Designing a minibinder against a probable molybdenum cofactor guanylyltransferase

The target is a probable molybdenum cofactor guanylyltransferase from a Thermoprotei archaeon.

Target sequence: MKIMISCVVLAGGRSSRINKFYKAVLPLIDKPLIMWLFESLQPVVDEFIIVVRNESQRDELGKYLDNAVIVRDDERFGLSGPLVGALTGALKARAKIIFIVCCDQPFITPNVVLKTVGYCRNFEACVPRWPNGFLEPLTAAYRRKEYIDAVKKSLEGSQLKCIAPLRYLKTFYINVYELTHNPKITFYNINTMEDYRNAQDIAKEMLEDEAR

Starting binder sequence: SYAESLRELIRQIMRYMSRLYAARSDEEARAVARDALEVFGELKRRNSEPRIRGIISYLMRKARDFLRGGGAFLKALYAGLKKALDYLQELKRQ

Computed backbone of the complex, before any changes:
């Protein structure tokens, strides 16, 4: 039985840049960071909702993405940040299950999506957890309606942390090693120039392995 | 075909933007620029479309300027690659 999935990609906000360049369109090997995610996840999701902060970011993405829905953060909530972006994307999404991801994690795989979404049959959320207790609430699956309600409650209470909505959700916490044999690569974040340089090496090695 | 030539040039521009942005030293950036001159030279020889050839020539000039003038021209090379990329993406959509 196929579960319809809307993928919400967070591509805006203050951490959207490295050295003043928009991260989502930074070239990694021979394509923008966001295209790594799009091409990886396209086989397992039914739509992409890309959340940006402003028209400049929309214009940059439009050069690469023909069929994705690109939306701006909805300033009607009077707040900014990744939780507001996630809410904006969830409101635009059409599927009952959403998968949220940030553009700065270009190596997320279909298996992460499929396994986390699968738990949403019995839970309102499935959130990856590291052995040290860190959570990945913005690389996670949610029932759309329940997530929207939980985020609204969090924002109304001035709870802006990305984990705050989990207080209102029946959540399955899945160990990252159940999702991937190499979670440090799969969940790799690009925030600094050094991260970006390391990502070049990671991406090159992945392409060489796929060529076999 | 024209469409294949556009896609190939776009891919190479992205590749060199990636390598230049990731470069850790002037020596690395110079090696990237020298490699770009060889690759773009070959692409130019294989392509008869005047607009594509003109874009390639523009990029090769930017790479040569960097190699002759040093770090002062690196930003201009990257900006030239970005400008060419934007133009080619617009052509591809038409």

Every structure and binding effect described here is a computational prediction, not a measurement.

Trial 1. The mutations A22L and R24Q change the end of the binder's helix 1 and the loop after it. A22 rests on target Y196 and hydrogen-bonds through its backbone to target R197, while R24 lies against R197 and forms a salt bridge with target E194. Applied to this binder, the pair is predicted to be detrimental to binding, so the starting design remains the baseline. The variant has no reliable docked position. Leucine may crowd the site, or glutamine's lack of charge may matter.

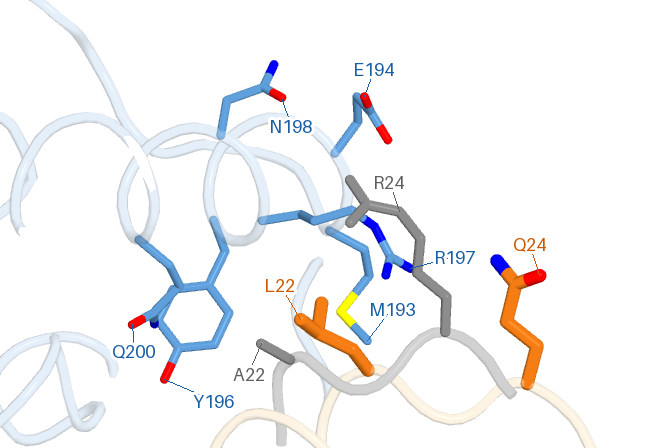
A22L and R24Q near target E194, Y196 and R197, with old side chains in gray, new ones in orange and target residues in blue. Here and below, any dashes link polar atoms that lie close in one sampled model; only those that persist from model to model count as bonds in the text.

Trial 2. S18Y replaces a helix 1 serine that nestles against target P27 and I29, hydrogen-bonding to their backbone and to target Q200. The variant's predicted affinity probably sinks below the baseline. No convincing binding mode emerges. A serine so close to the target's backbone likely has no room to grow into an aromatic ring.

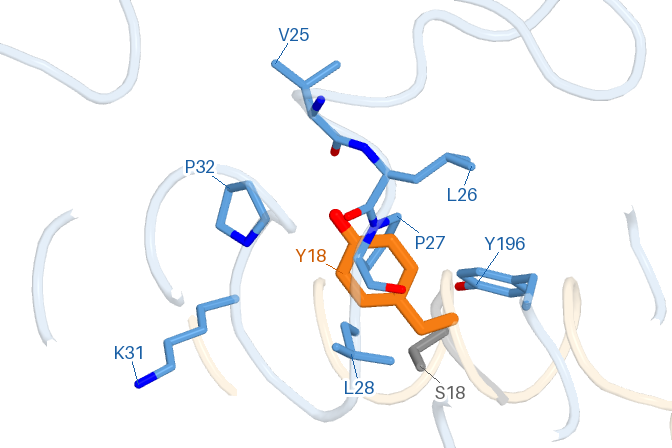
S18Y, laid onto the baseline pose, near target L26, P27 and L28.

Trial 3. M14S shortens a helix 1 methionine that spreads across target P27, D30, K31, P32 and Y64. Carrying this mutation, the modelled complex appears less stable than the baseline. The binder's placement becomes uncertain. Serine is small and polar, so it probably leaves bare the proline rings and neighbouring surface that methionine covers.

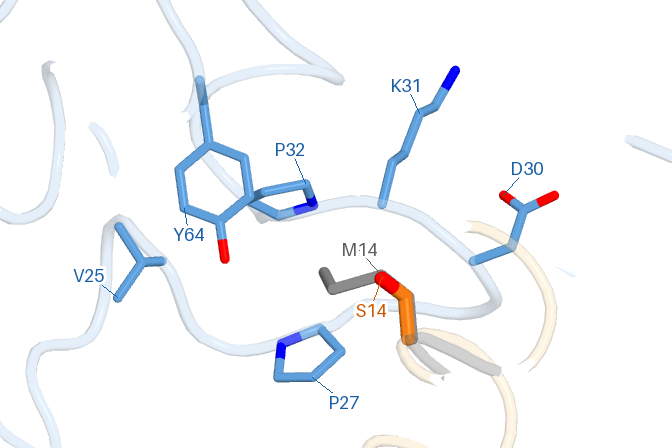
M14S, laid onto the baseline pose, near target P27, K31, P32 and Y64.

Trial 4. A22V changes the alanine beside target Y196 and R197, and K82Q neutralizes a helix 4 lysine that pairs with target E60 while sitting near the like-charged target K63. Here is the call for the pair: predicted binding is down. The model gives no dependable arrangement to inspect. Valine's branched side chain may fit poorly, and glutamine cannot form the salt bridge, but their effects cannot be separated.

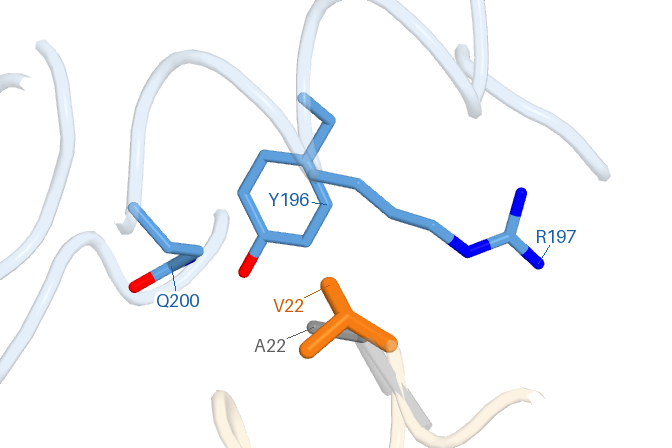
A22V near target Y196, R197 and Q200.

Trial 5. S18V and A22L alter neighbouring turns of helix 1, where the serine bonds to the target backbone at P27 and I29 and the alanine meets target Y196. Upon these mutations, the complex is predicted to form less readily than the baseline. Its geometry is unresolved. Both replacements add bulk at close quarters, and valine also removes a hydroxyl, so either could be responsible.

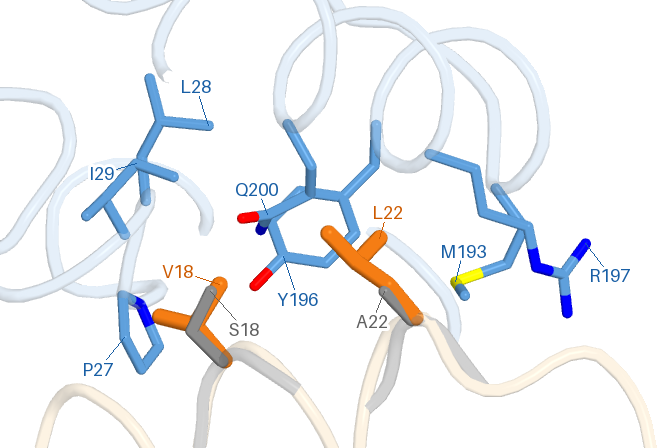
S18V and A22L, laid onto the baseline pose, near target P27, I29, Y196 and R197.

Trial 6. R24Q is paired with D86E. The binder's R24 forms a salt bridge with target E194, and D86, on helix 4, both touches target K63 and pairs with its charge. Together the mutations are predicted to be detrimental to binding. No trustworthy docking results. D86E keeps its charge, which makes the loss of arginine the more natural suspect, although glutamate's extra length could also matter.

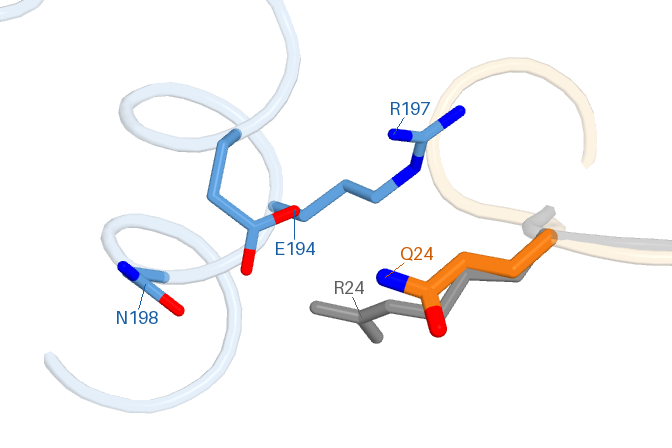
R24Q, laid onto the baseline pose, near target E194, R197 and N198.

Trial 7. A23L and R24Q both lie in the loop after helix 1. A23 only grazes target R197, whereas R24 leans on it and reaches target E194. The variant's computed affinity probably falls below the baseline, and its position on the target is again unclear. R24Q has now fared poorly with three different partners. That suggests the salt bridge is useful, though no trial so far changes R24 alone.

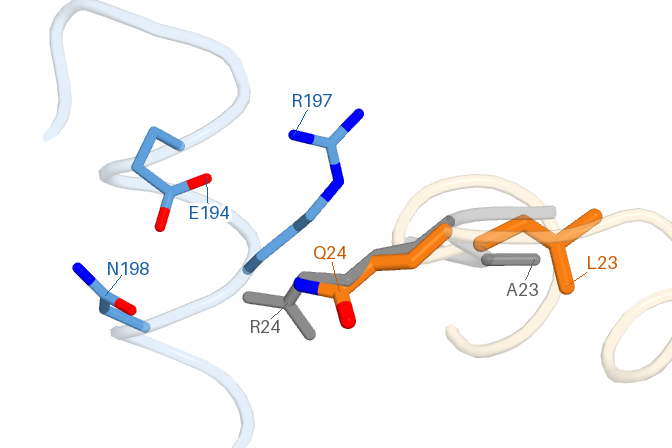
A23L and R24Q near target E194, R197 and N198.

Trial 8. M14W and R15F put aromatic rings on helix 1. M14 covers target P27, D30, K31, P32 and Y64, and R15 touches target D30. Carrying both, the modelled complex appears more stable, and this variant becomes the baseline. W14 touches the same residues as methionine. F15 lies against target I29 and makes a backbone-to-backbone hydrogen bond with it, while binder S18 gains contact with target L28. Tryptophan's broad ring plausibly covers the prolines more fully, but the gain belongs to the pair.

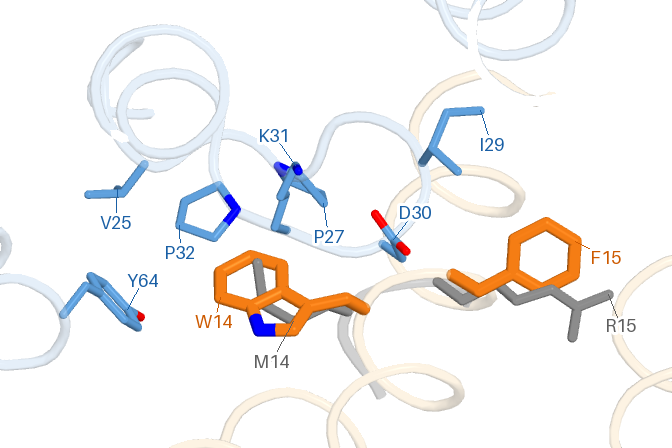
M14W and R15F near target P27, I29, D30, P32 and Y64.

Trial 9. A22F enlarges the helix 1 alanine whose backbone hydrogen-bonds to target R197. The call for this mutation is that predicted binding is sharply down. The model cannot settle on a placement. This time position 22 changes alone, and the result agrees with the earlier leucine and valine variants: the helix probably approaches the target too closely here to admit a large side chain.

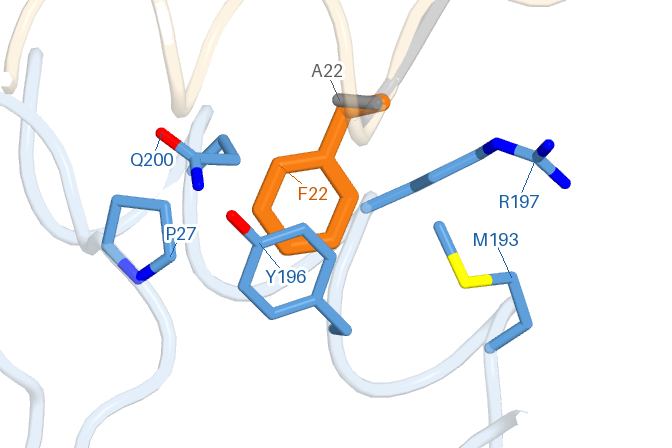
A22F, laid onto the baseline pose, near target M193, Y196, R197 and Q200.

Trial 10. F15Q and A23K introduce polar side chains. The binder's F15 rests on target I29 and shares a backbone hydrogen bond with it, and A23 just brushes target R197. Upon these mutations, the complex is expected to form far less readily than the baseline. There is no credible bound structure to read. Glutamine may lose nonpolar contact with I29, or lysine may be repelled by R197.

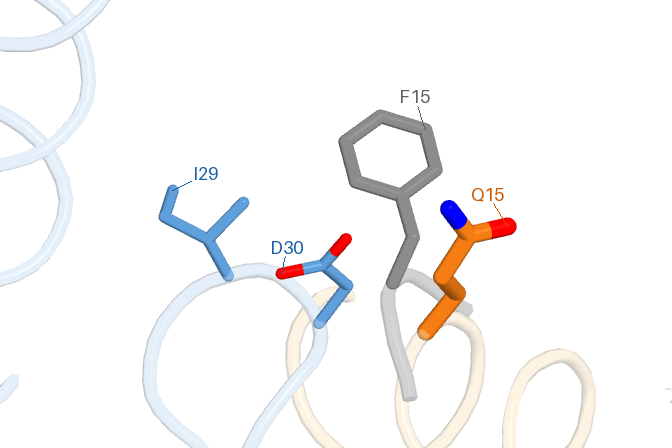
F15Q near target I29 and D30.

Trial 11. Q89Y replaces a helix 4 glutamine that lies against target Y64. Applied to the baseline, it is predicted to be strongly beneficial for binding, and it is carried forward. Y89 still meets Y64, and its neighbours on the binder join in: K82 hydrogen-bonds to Y64, L85 presses against it, and D86 gains contact with target K63. An aromatic partner for the target's tyrosine seems to seat this whole stretch of helix better. The credit here goes to a single mutation.

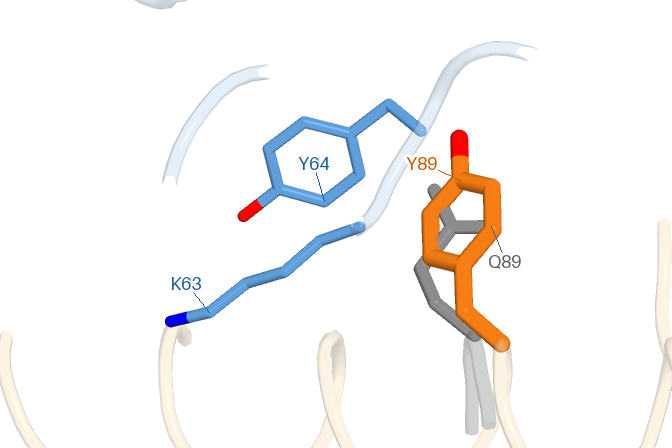
Q89Y near target K63 and Y64.

Trial 12. S18T adds a methyl group to the binder serine that touches target P27, L28 and I29 and bonds to the I29 backbone. The variant's predicted affinity probably drops far below the baseline. T18 hydrogen-bonds to the backbone of P27, L28 and I29 and touches target Q200, while binder F15 loses its packing against I29. These contacts do not readily explain so large a fall. Given the tyrosine and valine variants, the site may be too tight for anything larger than serine.

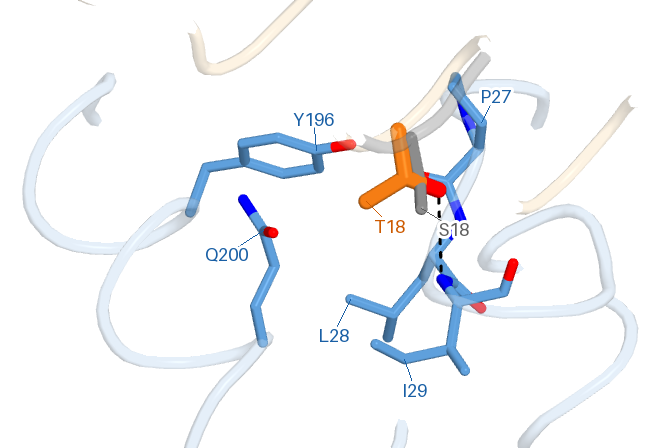
S18T near target P27, L28, I29 and Q200.

Trial 13. W14F shrinks the binder ring lying over target P27, D30, K31, P32 and Y64. D86G removes a side chain that forms a salt bridge with target K63 and a hydrogen bond with Y64. Carrying both, the modelled complex appears much less stable than the baseline. F14 keeps the same partners, but G86 makes no lasting contact, and binder K82 and L85 let go of Y64. Glycine may loosen helix 4, although thinner coverage at position 14 could contribute.

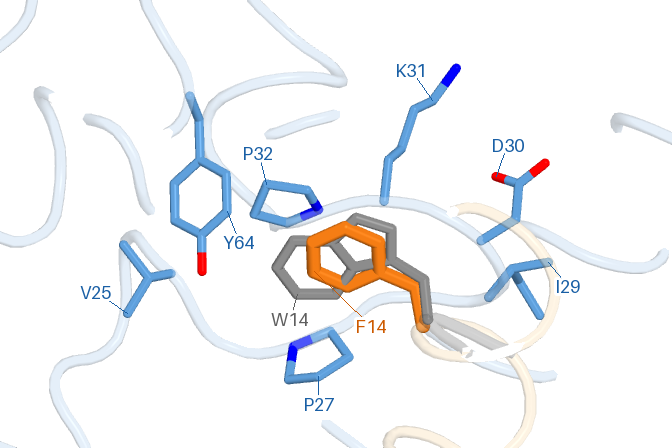
W14F near target P27, D30, K31, P32 and Y64.

Trial 14. D86W replaces the same binder aspartate, the partner of target K63 and Y64. Here the call is that predicted binding is flat, so the baseline keeps D86. W86 lies against K63 without a salt bridge. Neither it nor binder K82 hydrogen-bonds to Y64, and K82 no longer sits near the positive charge of K63. Packing and reduced repulsion may offset the lost polar contacts, so an acid does not seem essential here.

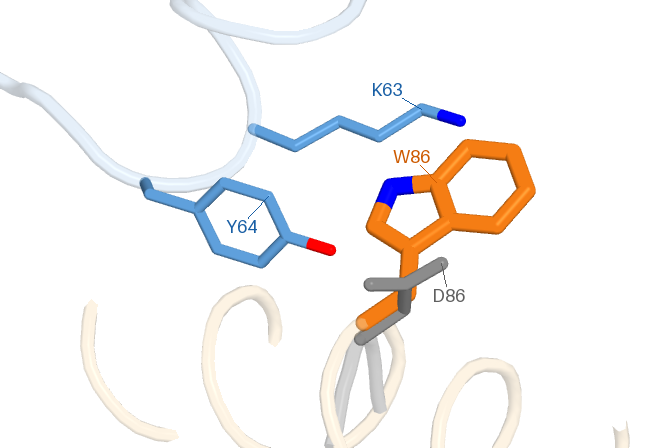
D86W near target K63 and Y64.

Trial 15. F15R restores the binder's original arginine in place of the ring on target I29, and L85V shortens a helix 4 leucine that presses on target Y64. Upon these mutations, the complex is predicted to form more readily, and both enter the baseline. R15 keeps the backbone bond to I29 and touches target D30, while V85 only skims Y64. Binder K82 gains a salt bridge with target E60, and binder R11 loses one with D30. Valine may let helix 4 settle toward E60, but neither mutation is isolated.

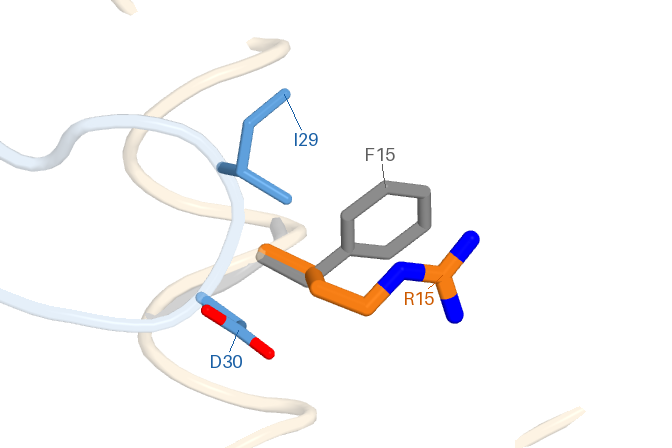
F15R near target I29 and D30.

Trial 16. R15I replaces the binder arginine that touches target D30 and shares a backbone hydrogen bond with target I29. The mutation is predicted to be neutral for binding, and the baseline keeps R15. I15 preserves both contacts, and binder R11 regains its salt bridge with D30. Position 15 therefore seems not to need a charge, perhaps because its hydrogen bond uses only backbone atoms and R11 can pair with the acid.

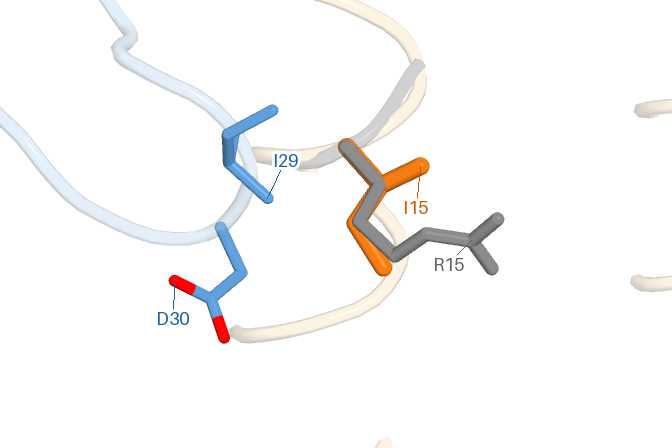
R15I near target I29 and D30.

Trial 17. R15H changes the binder residue beside target I29 and D30, and D86R reverses the charge facing target K63 and Y64. The variant's predicted affinity probably sinks below the baseline, so neither mutation is kept. H15 retains the backbone bond but loses contact with D30, which pairs with binder R11. R86 reaches target E60 and lies against K63 and Y64, and binder R93 also touches K63, but the hydrogen bonds to Y64 from binder positions 82 and 86 disappear. A positive charge beside K63 may be unfavorable, though histidine could share the blame.

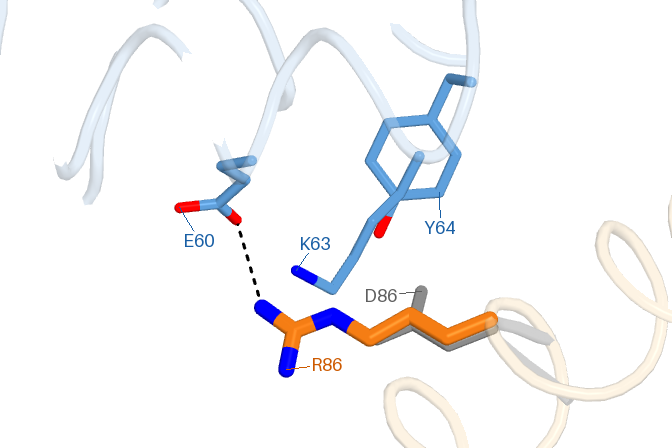
D86R near target E60, K63 and Y64.

The best design overall comes from trial 15. It differs from the start by M14W, L85V and Q89Y, and it is predicted to bind far better, with a confidently modelled interface.

Final binder sequence: SYAESLRELIRQIWRYMSRLYAARSDEEARAVARDALEVFGELKRRNSEPRIRGIISYLMRKARDFLRGGGAFLKALYAGLKKAVDYLYELKRQ

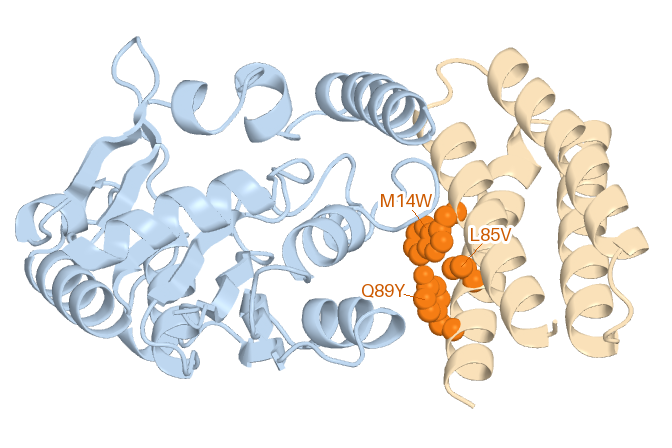
The final complex, with the target in pale blue, the binder in pale orange and side chains that differ from the start as orange spheres.

The predictions favor a binder whose helix 1 lies closely along the target loop from P27 to P32. Binder position 14 suits a large nonpolar side chain, with tryptophan in the best design, while serine fares poorly. Positions 18 and 22 favor staying small, as serine and alanine, and even threonine at 18 is costly. Position 15 accepts arginine, isoleucine or phenylalanine, each keeping the backbone bond to target I29. Binder M17 rests on target P27, and Y21 on target F21, L26, M193 and Y196, though neither is varied here. In the following loop, the evidence from paired mutations leans toward keeping A23, and R24 opposite target E194.

On helix 4, the predictions most clearly favor tyrosine at binder position 89, against target Y64. Around it, the best design has K82 paired with target E60, valine at 85, D86 paired with target K63, and R93 paired with target D66. Tryptophan is tolerated at 86, while glycine and arginine appear only in weaker double mutants and warrant caution. Above all, the predictions favor aromatic bulk at positions 14 and 89 and argue against added bulk at 18 and 22.